The target is a two-component system response regulator from Desulfonema magnum, possibly a single domain of it.

Target sequence: MKMKKKIKILIAEDEAIIAMRMEMELKSLGYDVCKPVSTGKKVIKSAENDKPDIVLMDLHLVGKMPGIEAARTIWNNYKIPMIFMTGYQDEELMQKAMELNPVAYLIKPVEICEIEAAIDLAKEKLRIEN

Starting binder sequence: DDDDDENDAIFEILEEVYEKLEKAFKDNPRFDDSDKPDAFLELLEEVVDEKGENNSPSFRRAERRILSPDFLREFYELFEFEIDLLEEEIRRNQ

Modelled complex:
């Protein structure tokens, strides 16, 4: 059996142009990409339904649910590796985020090469358990 | 919640234009630079017409926002970027 499974990435980002560009770039690099979601409630629903291998999560999503709360729910329920993005350093937010064992914690603006490196780290964690 | 519905409509319009572009490009990968603005507007009008059959207030707000000069410019730049990616994909697979 040839194991050519594409890594499936869920993007949570509230700015449509940015989310779409990330989706396009990641697809061009060979990843399977879920339709991006823009709120904490929707990222939880997509994590359950689409079963991504990695979640790329903006911690500052629109809507009533903070991104860190959505991330905590996803980690507690599904243990999906997460890569966090934030627009600025906030020591309290970072401490909460690190409790969720993220693969990486990136400061916006984030370049595609930084995302690739973080995904490679997540892939190594997944392969070690296999 | 009305803001969530408007944002959802914006995402849906962008995604559908992207899907139509991919289909059109795979069927006929002949895009001159001079053809891209007309192709973009034609696909956008098609998607807006299809989704506008519901004519909800949140869709109307999303439509107005998408058709604003600044958003259209950024959206068109993204459309060009996708075409570049599709051209590169064809080259790699040949």
């Amino acid at each position: 059996m040839k194991m050519k499974k594409k890594i499936k990435i869920l993007i949570a980002e509230d700015e449509a142009i940015i989310a779409m560009r990330m989706e396009m770039e990641l697809k061009s690099l060979g990843y399977d990409v879920c339709k991006p979601v823009s709120t904490g409630k929707k990222v939880i629903k997509s994590a359950e339904n689409d079963k991504p291998d990695i979640v790329l999560m903006d911690l500052h999503l629109v809507g009533k649910m903070p991104g860190i709360e959505a991330a905590r729910t996803i980690w507690n329920n599904y243990k999906i590796p997460m890569i966090f993005m934030t627009g600025y350093q906030d020591e309290e937010l970072m401490q909460k985020a690190m409790e969720l064992n993220p693969v990486a914690y990136l400061i916006k603006p984030v370049e595609i090469c930084e995302i690739e490196a973080a995904i490679d780290l997540a892939k190594e964690k997944l392969r070690i358990e296999n | 919640d009305d803001d969530d519905d408007e944002n959802d409509a914006i995402f849906e319009i962008l995604e559908e234009v992207y899907e139509k572009l991919e289909k059109a490009f795979k069927d006929n990968p002949r895009f001159d630079d001079s053809d891209k603005p007309d192709a973009f507007l034609e696909l956008l009008e098609e998607v807006v017409d299809e989704k506008g059959e519901n004519n909800s207030p949140s869709f109307r707000r999303a439509e107005r926002r998408i058709l604003s000069p600044d958003f259209l410019r950024e959206f068109y730049e993204l459309f060009e970027f996708e075409i570049d990616l599709l051209e590169e994909e064809i080259r790699r697979n040949q």

All structures and binding outcomes here are computed, and none has been checked by experiment.

## Design 1: L78Y

Leu78, on the binder's fourth helix, lies against the target's Ile17, Arg21 and Met24. With L78Y, predicted binding deteriorates sharply relative to the starting design, which remains the working design. The variant cannot be placed reliably on the target, so its contacts are unknown. A site lined by greasy side chains and the stem of an arginine probably suits a compact leucine better than a long, rigid ring tipped with a hydroxyl.

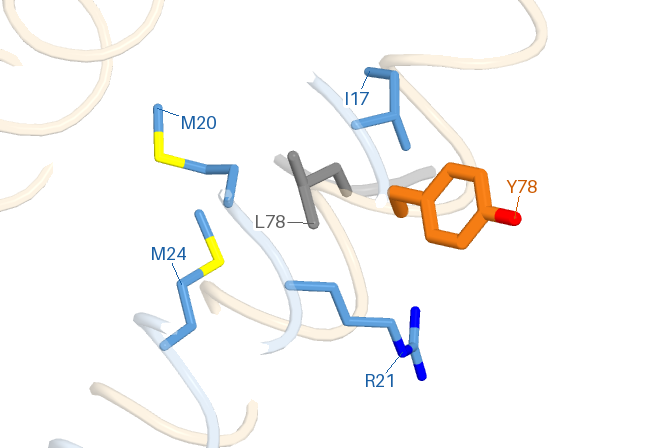
L78Y laid onto the earlier design's pose, with the old side chain in gray, the new one in orange and the target's Ile17, Met20, Arg21 and Met24 in blue. The close-ups each come from a single predicted structure, whose polar contacts are dashed; some don't hold up in repeat predictions, and the text doesn't count them.

## Design 2: E15L and E74I

The binder's Glu15, on the first helix, rests on the target's Met20, close to the like charge of target Glu23. Binder Glu74, on the fourth helix, only grazes target Ile17. Predicted affinity after E15L and E74I stands far below that of the working design, and neither is kept. Again no dependable pose emerges. Trading acids for hydrophobic residues beside a greasy patch can look attractive, but it may disturb the binder's own helices or how they dock. The loss cannot be assigned to either substitution alone.

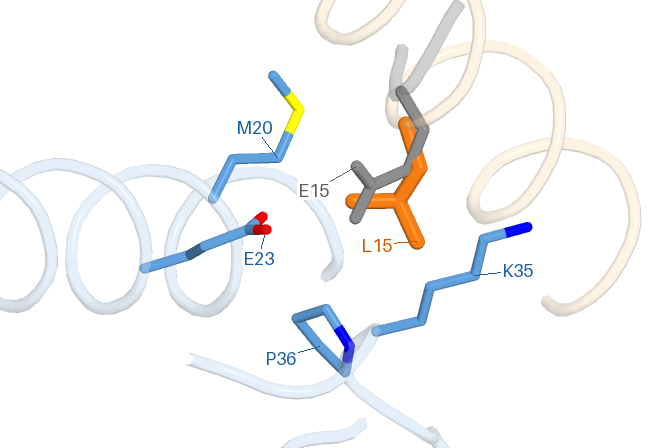
E15L with the target's Met20, Glu23, Lys35 and Pro36.

## Design 3: F11H

Phe11, on the binder's first helix, covers the target's Asp14, Ala16, Ala19 and Ser38. In the F11H mutant, modelled binding is diminished, so phenylalanine stays. The histidine touches Ala16 and Pro36 but lets go of Asp14, Ala19 and Ser38. Alanines leave a shallow, nonpolar surface, which a smaller and more polar ring probably covers less well.

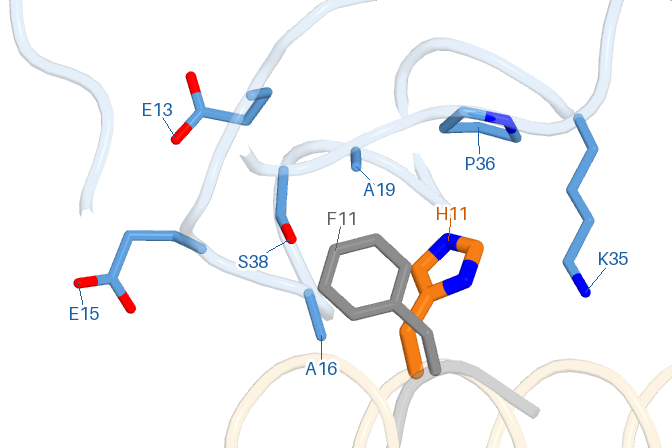
F11H with target residues including Ala16, Ala19, Pro36 and Ser38.

## Design 4: F75M

Phe75, on the binder's fourth helix, sits against target Ile17. The predicted outcome of F75M for engagement of the target is a loss, and the working design is unchanged. Methionine hardly reaches Ile17, and contacts rearrange elsewhere. Binder Phe11 leaves Ala19 and Ser38 for Met20, which binder Phe79 also meets and binder Glu15 releases, while binder Asp4 settles on Thr39. The rigid ring may help hold the binder's helices in register, a job that a flexible chain would do less well.

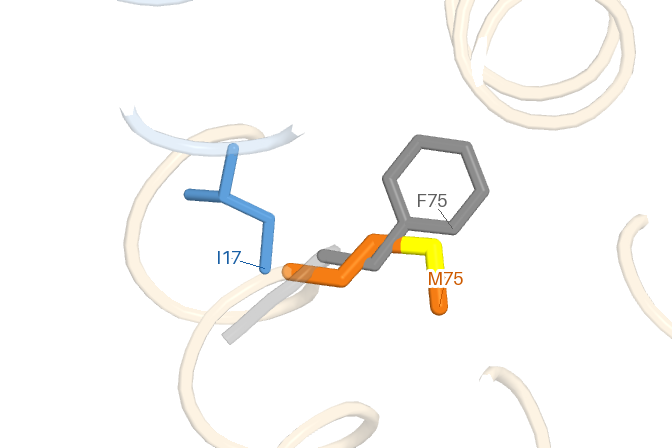
F75M with the target's Ile17.

## Design 5: E15T and E82D

Binder Glu15 lies on target Met20 near Glu23, and binder Glu82, on the fourth helix, lies on target Met24. With E15T and E82D, computed binding deteriorates relative to the working design, and both are dropped. Thr15 only brushes Met20, and Asp82 keeps no lasting contact. The pose shifts: the first helix picks up contacts with the target's Thr39, Ala16 and Met20 while losing Ser38, and binder Leu78 and Phe81 both come off Met24. Shorter side chains plausibly fail to reach the methionines, and both new residues are poorer helix formers than glutamate. Their separate effects are unresolved.

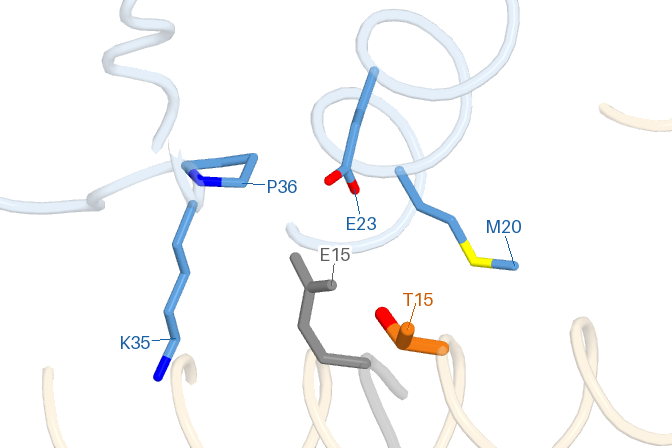
E15T with the target's Met20, Glu23, Lys35 and Pro36.

## Design 6: F81V

Phe81, on the binder's fourth helix, spans Arg21, Met24 and Glu25 of a target helix. Expected affinity after F81V stands below that of the working design, so the substitution is discarded. Valine retains only Met24. At the other end of the interface, binder Asp4 and Asp8 rest on Thr39 and Lys42, and Phe11 moves from Ala16 and Ser38 to Met20. A broad aromatic face likely lies along the arginine and glutamate side chains in a way that valine cannot.

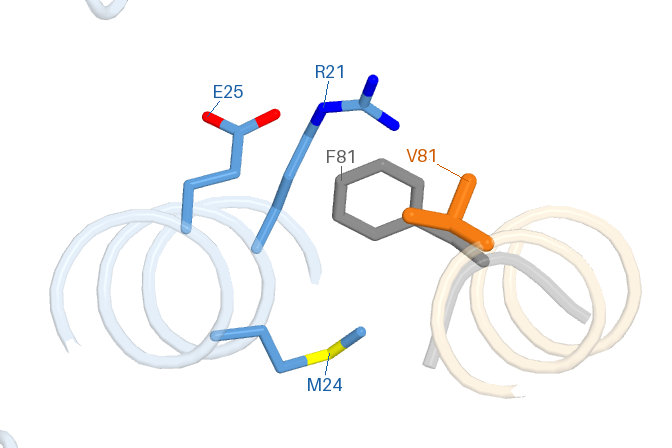
F81V with the target's Arg21, Met24 and Glu25.

## Design 7: D4E and E74D

Asp4, near the start of the binder, makes glancing contact with the target's Thr39 and Gly63, as binder Glu74 does with Ile17. In the D4E and E74D mutant, predicted binding is enhanced, and it becomes the working design. Glu4 now rests on Thr39 and Gly63, while Asp74 remains marginal at Ile17. Binder Asn7 also gains a hydrogen bond to the backbone of target Asp14. The longer reach of glutamate toward the target's loops is a plausible cause, although neither substitution is tested alone.

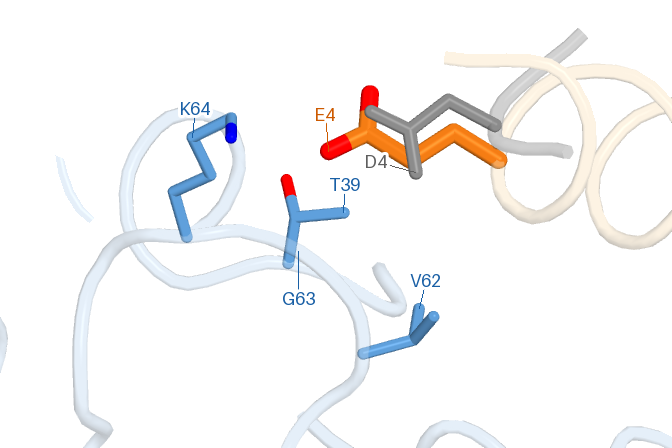
D4E with the target's Thr39, Val62, Gly63 and Lys64.

## Design 8: N7F

Asn7, on the binder's first helix, donates or accepts hydrogen bonds at the target's Ser38 and the backbone of Asp14. For engagement of the target, N7F is a predicted improvement, and it is carried forward. The hydrogen bonds are gone, but the ring lies across the target's Asp14, Ala16, Ala19, Val37 and Ser38. Binder Phe11 moves off the target's Asp14 and Glu15 onto Met20 and Pro36, binder Ile10 meets Ala16, and Glu4 releases Gly63. Filling this shallow site with an aromatic ring appears to be worth more than surface hydrogen bonds, which must compete with water.

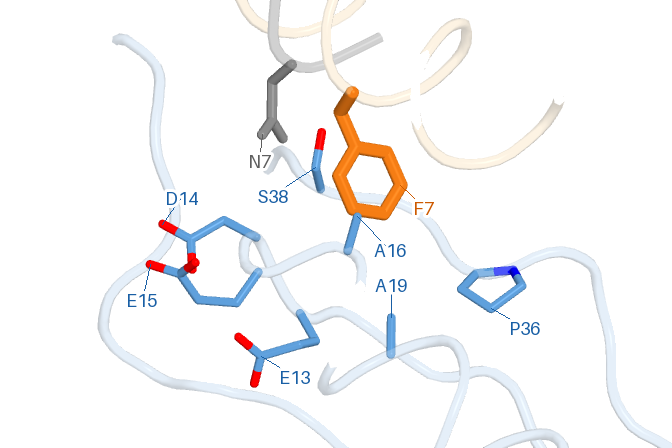
N7F with target residues including Asp14, Ala16, Ala19, Pro36 and Ser38.

## Design 9: I13F

Ile13, on the binder's first helix, has no persistent contact with the target. With I13F, modelled binding improves relative to the working design, and the substitution joins it. Phe13 does not engage the target either. Nearby, binder Phe7 gains target Glu15 and Phe11 gains Ala16, while the binder's own Glu15 leaves Met20. These small shifts do not clearly explain the gain. The larger ring may alter packing within the binder and so adjust how the helix is presented.

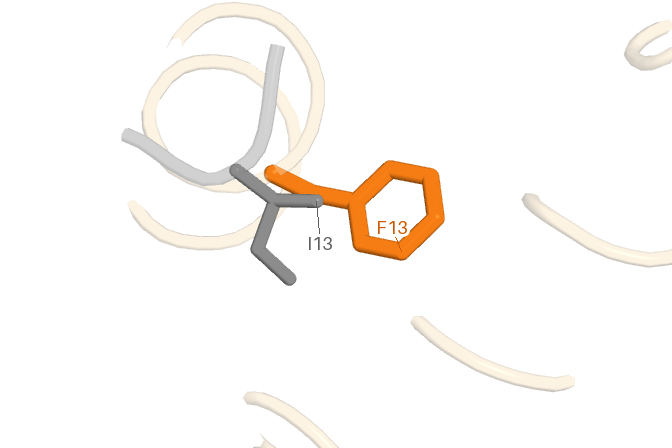
I13F, with no target residue close enough to be drawn.

## Design 10: N55Q and F81L

Asn55 lies in a binder loop and makes no regular contact with the target, while Phe81 now rests on target Arg21 and Glu25. Predicted affinity after N55Q and F81L stands below that of the working design, so neither is adopted. Gln55 stays off the target. Leu81 touches Arg21, Met24 and Glu25, and contacts appear between binder Glu15 and Met20, Phe75 and Ile17, and Leu78 and Met24. The contacts therefore do not account for the loss. A preference for a ring at position 81 would fit both this result and F81V, but the loop substitution could also contribute.

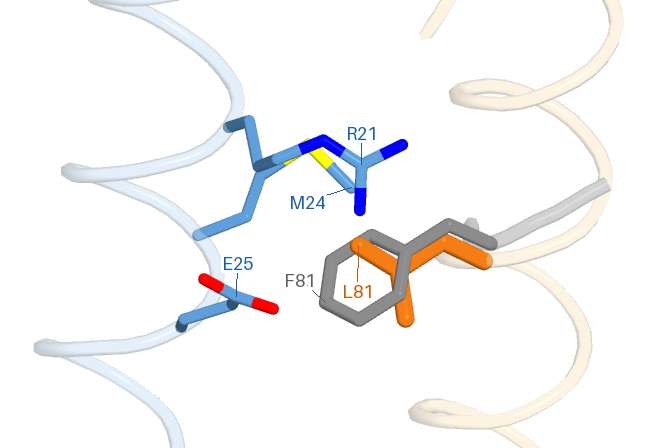
F81L with the target's Arg21, Met24 and Glu25.

## Design 11: D8E

Asp8, on the binder's first helix, forms a salt bridge with target Lys42. In the D8E mutant, computed binding is preserved at about the same level, and the working design keeps aspartate. Glu8 makes the same salt bridge. Lysine is long and flexible, so it can probably meet an acid of either length.

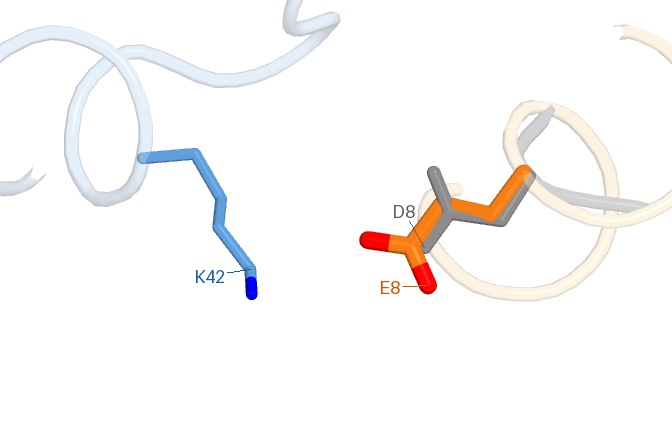
D8E with the target's Lys42.

## Design 12: F75R

In the working design, binder Phe75 only skims target Ile17. The predicted outcome of F75R is a large loss of engagement, and phenylalanine is retained. Arginine finds no stable partner on the target, and the fourth helix loosens along its length: Leu78 loses target Ile17, Phe81 loses Arg21 and Leu85 loses Met24. Together with F75M, this suggests that Phe75 supports the binding face more than its slight direct contact implies. A charge in this hydrophobic setting is likely more disruptive than a flexible nonpolar chain.

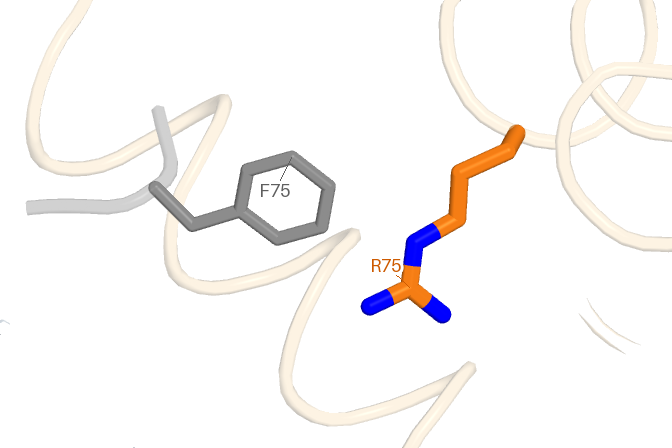
F75R, with the old binder laid onto the new pose and no target residue close enough to be drawn.

## Design 13: E15K

Binder Glu15 still sits near the like charge of target Glu23. With E15K, predicted binding persists essentially unchanged, and the working design stays as it is. Lysine removes the like-charge pairing and lies on target Met20, but forms no salt bridge with Glu23, and binder Phe11 loses Ala16. The repulsion may cost little at a site open to water, or the small gains and losses may cancel.

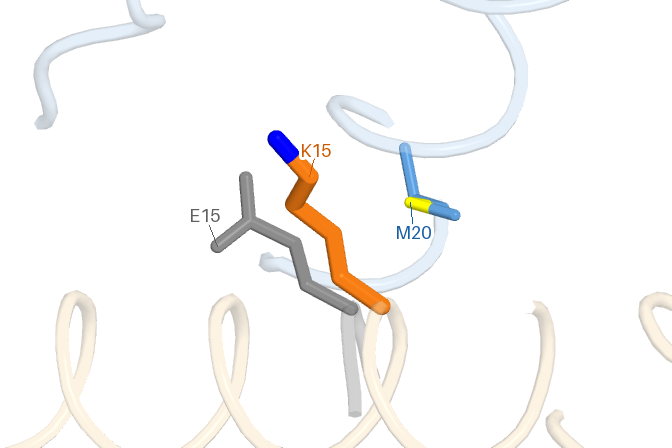
E15K with the target's Met20.

## Design 14: F7W

Binder Phe7 covers the target's Asp14, Glu15, Ala16, Ala19, Pro36 and Ser38. Modelled affinity after F7W stands about level with that of the working design, which keeps phenylalanine. Tryptophan holds those contacts, adds Val37 and forms a hydrogen bond to the backbone of target Glu13. Binder Glu15 is also no longer close to Glu23. The site evidently has room for a larger ring, but phenylalanine may already capture most of the benefit of covering it.

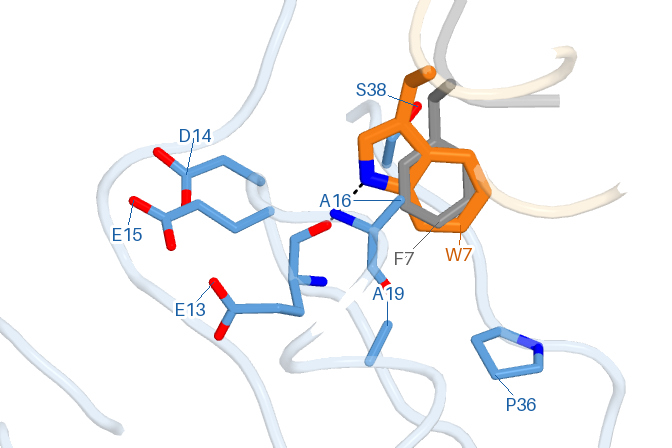
F7W with target residues including Glu13, Asp14, Ala16, Ala19, Pro36 and Ser38.

## Design 15: L78W

Binder Leu78 now nestles among the target's Ile17, Met20 and Arg21. In the L78W mutant, predicted binding is greatly diminished, so leucine stays. Tryptophan touches the same residues, yet binder Phe81 loses Glu25, Phe7 loses target Glu15 and Phe11 loses Ala16, with only binder Glu15 gaining a contact, on Met20. As with tyrosine, the likely problem is bulk: a large ring at this central position may prop the surfaces apart.

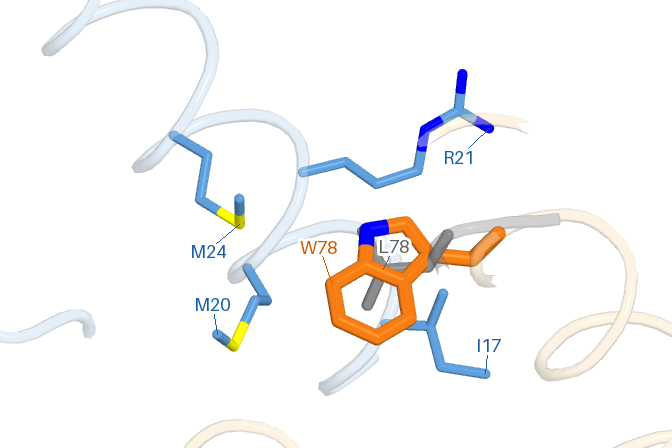
L78W with the target's Ile17, Met20, Arg21 and Met24.

## Design 16: L14M and E15D

Leu14, on the binder's first helix, lies on the target's Ala16, Ile17 and Met20, and its neighbor Glu15 is near target Glu23. The computed outcome of L14M and E15D is a loss of engagement, and neither is kept. Met14 holds Ile17 and Met20 but not Ala16, and Asp15 remains near the like charge. Binder Phe7 loses target Glu15, Phe11 trades Ala16 for Glu23, and Asp74 and Phe81 gain Ile17 and Met24, respectively. A poorer fit by methionine or a helix weakened by aspartate could each be responsible.

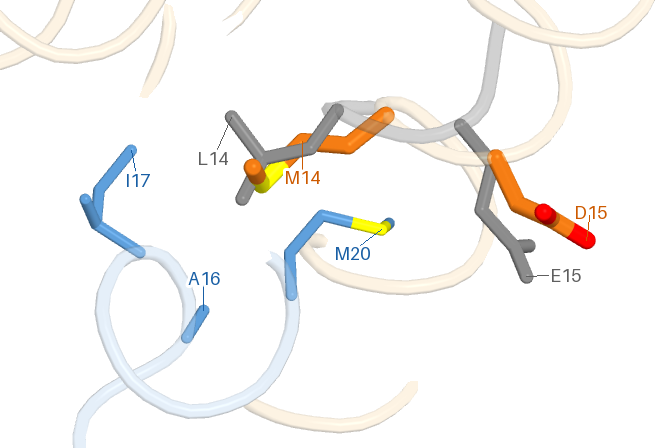
L14M and E15D with the target's Ala16, Ile17 and Met20.

## What the target wants

The best design overall is Design 9, which carries D4E, N7F, I13F and E74D. Its predicted binding is far better than that of the starting design, and its interface is modelled with confidence.

Final binder sequence: DDDEDEFDAIFEFLEEVYEKLEKAFKDNPRFDDSDKPDAFLELLEEVVDEKGENNSPSFRRAERRILSPDFLRDFYELFEFEIDLLEEEIRRNQ

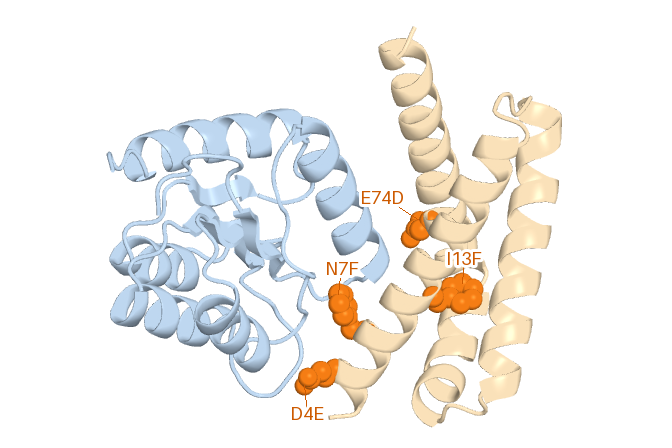
The whole final complex, with the target in pale blue, the binder in pale orange and the side chains that differ from the start as orange spheres.

The predictions favor a binder whose first and fourth helices cover the nonpolar strip formed by the target's Ala16, Ile17, Ala19, Met20 and Met24. On the first helix, they favor aromatic rings over the alanines and adjoining loops: phenylalanine or tryptophan at position 7, and phenylalanine rather than histidine at 11. Binder Ile10, Leu14 and Tyr18 continue that surface. On the fourth helix, they favor a compact leucine at 78 and phenylalanine at 81, the latter across target Arg21 and Glu25. Binder Phe71 covers Ile17, and Glu82 and Leu85 cover Met24. Phenylalanine is also preferred at 13 and 75, apparently for support, since neither makes much direct contact.

At the rim, the modelled interface accepts either acid at binder position 8 opposite target Lys42. It also has Glu4 reaching Thr39, and binder Arg65 pairing with target Glu15. Binder position 15 does about equally well with glutamate or lysine, while leucine, threonine and aspartate appear there only in paired substitutions that fare worse.

The predictions argue most strongly against large rings at position 78 and arginine at 75, and they also disfavor giving up the phenylalanine at 11, 75 or 81. Added contacts alone do not guarantee better predicted binding, and each side chain seems to need the size and shape that suit its own site.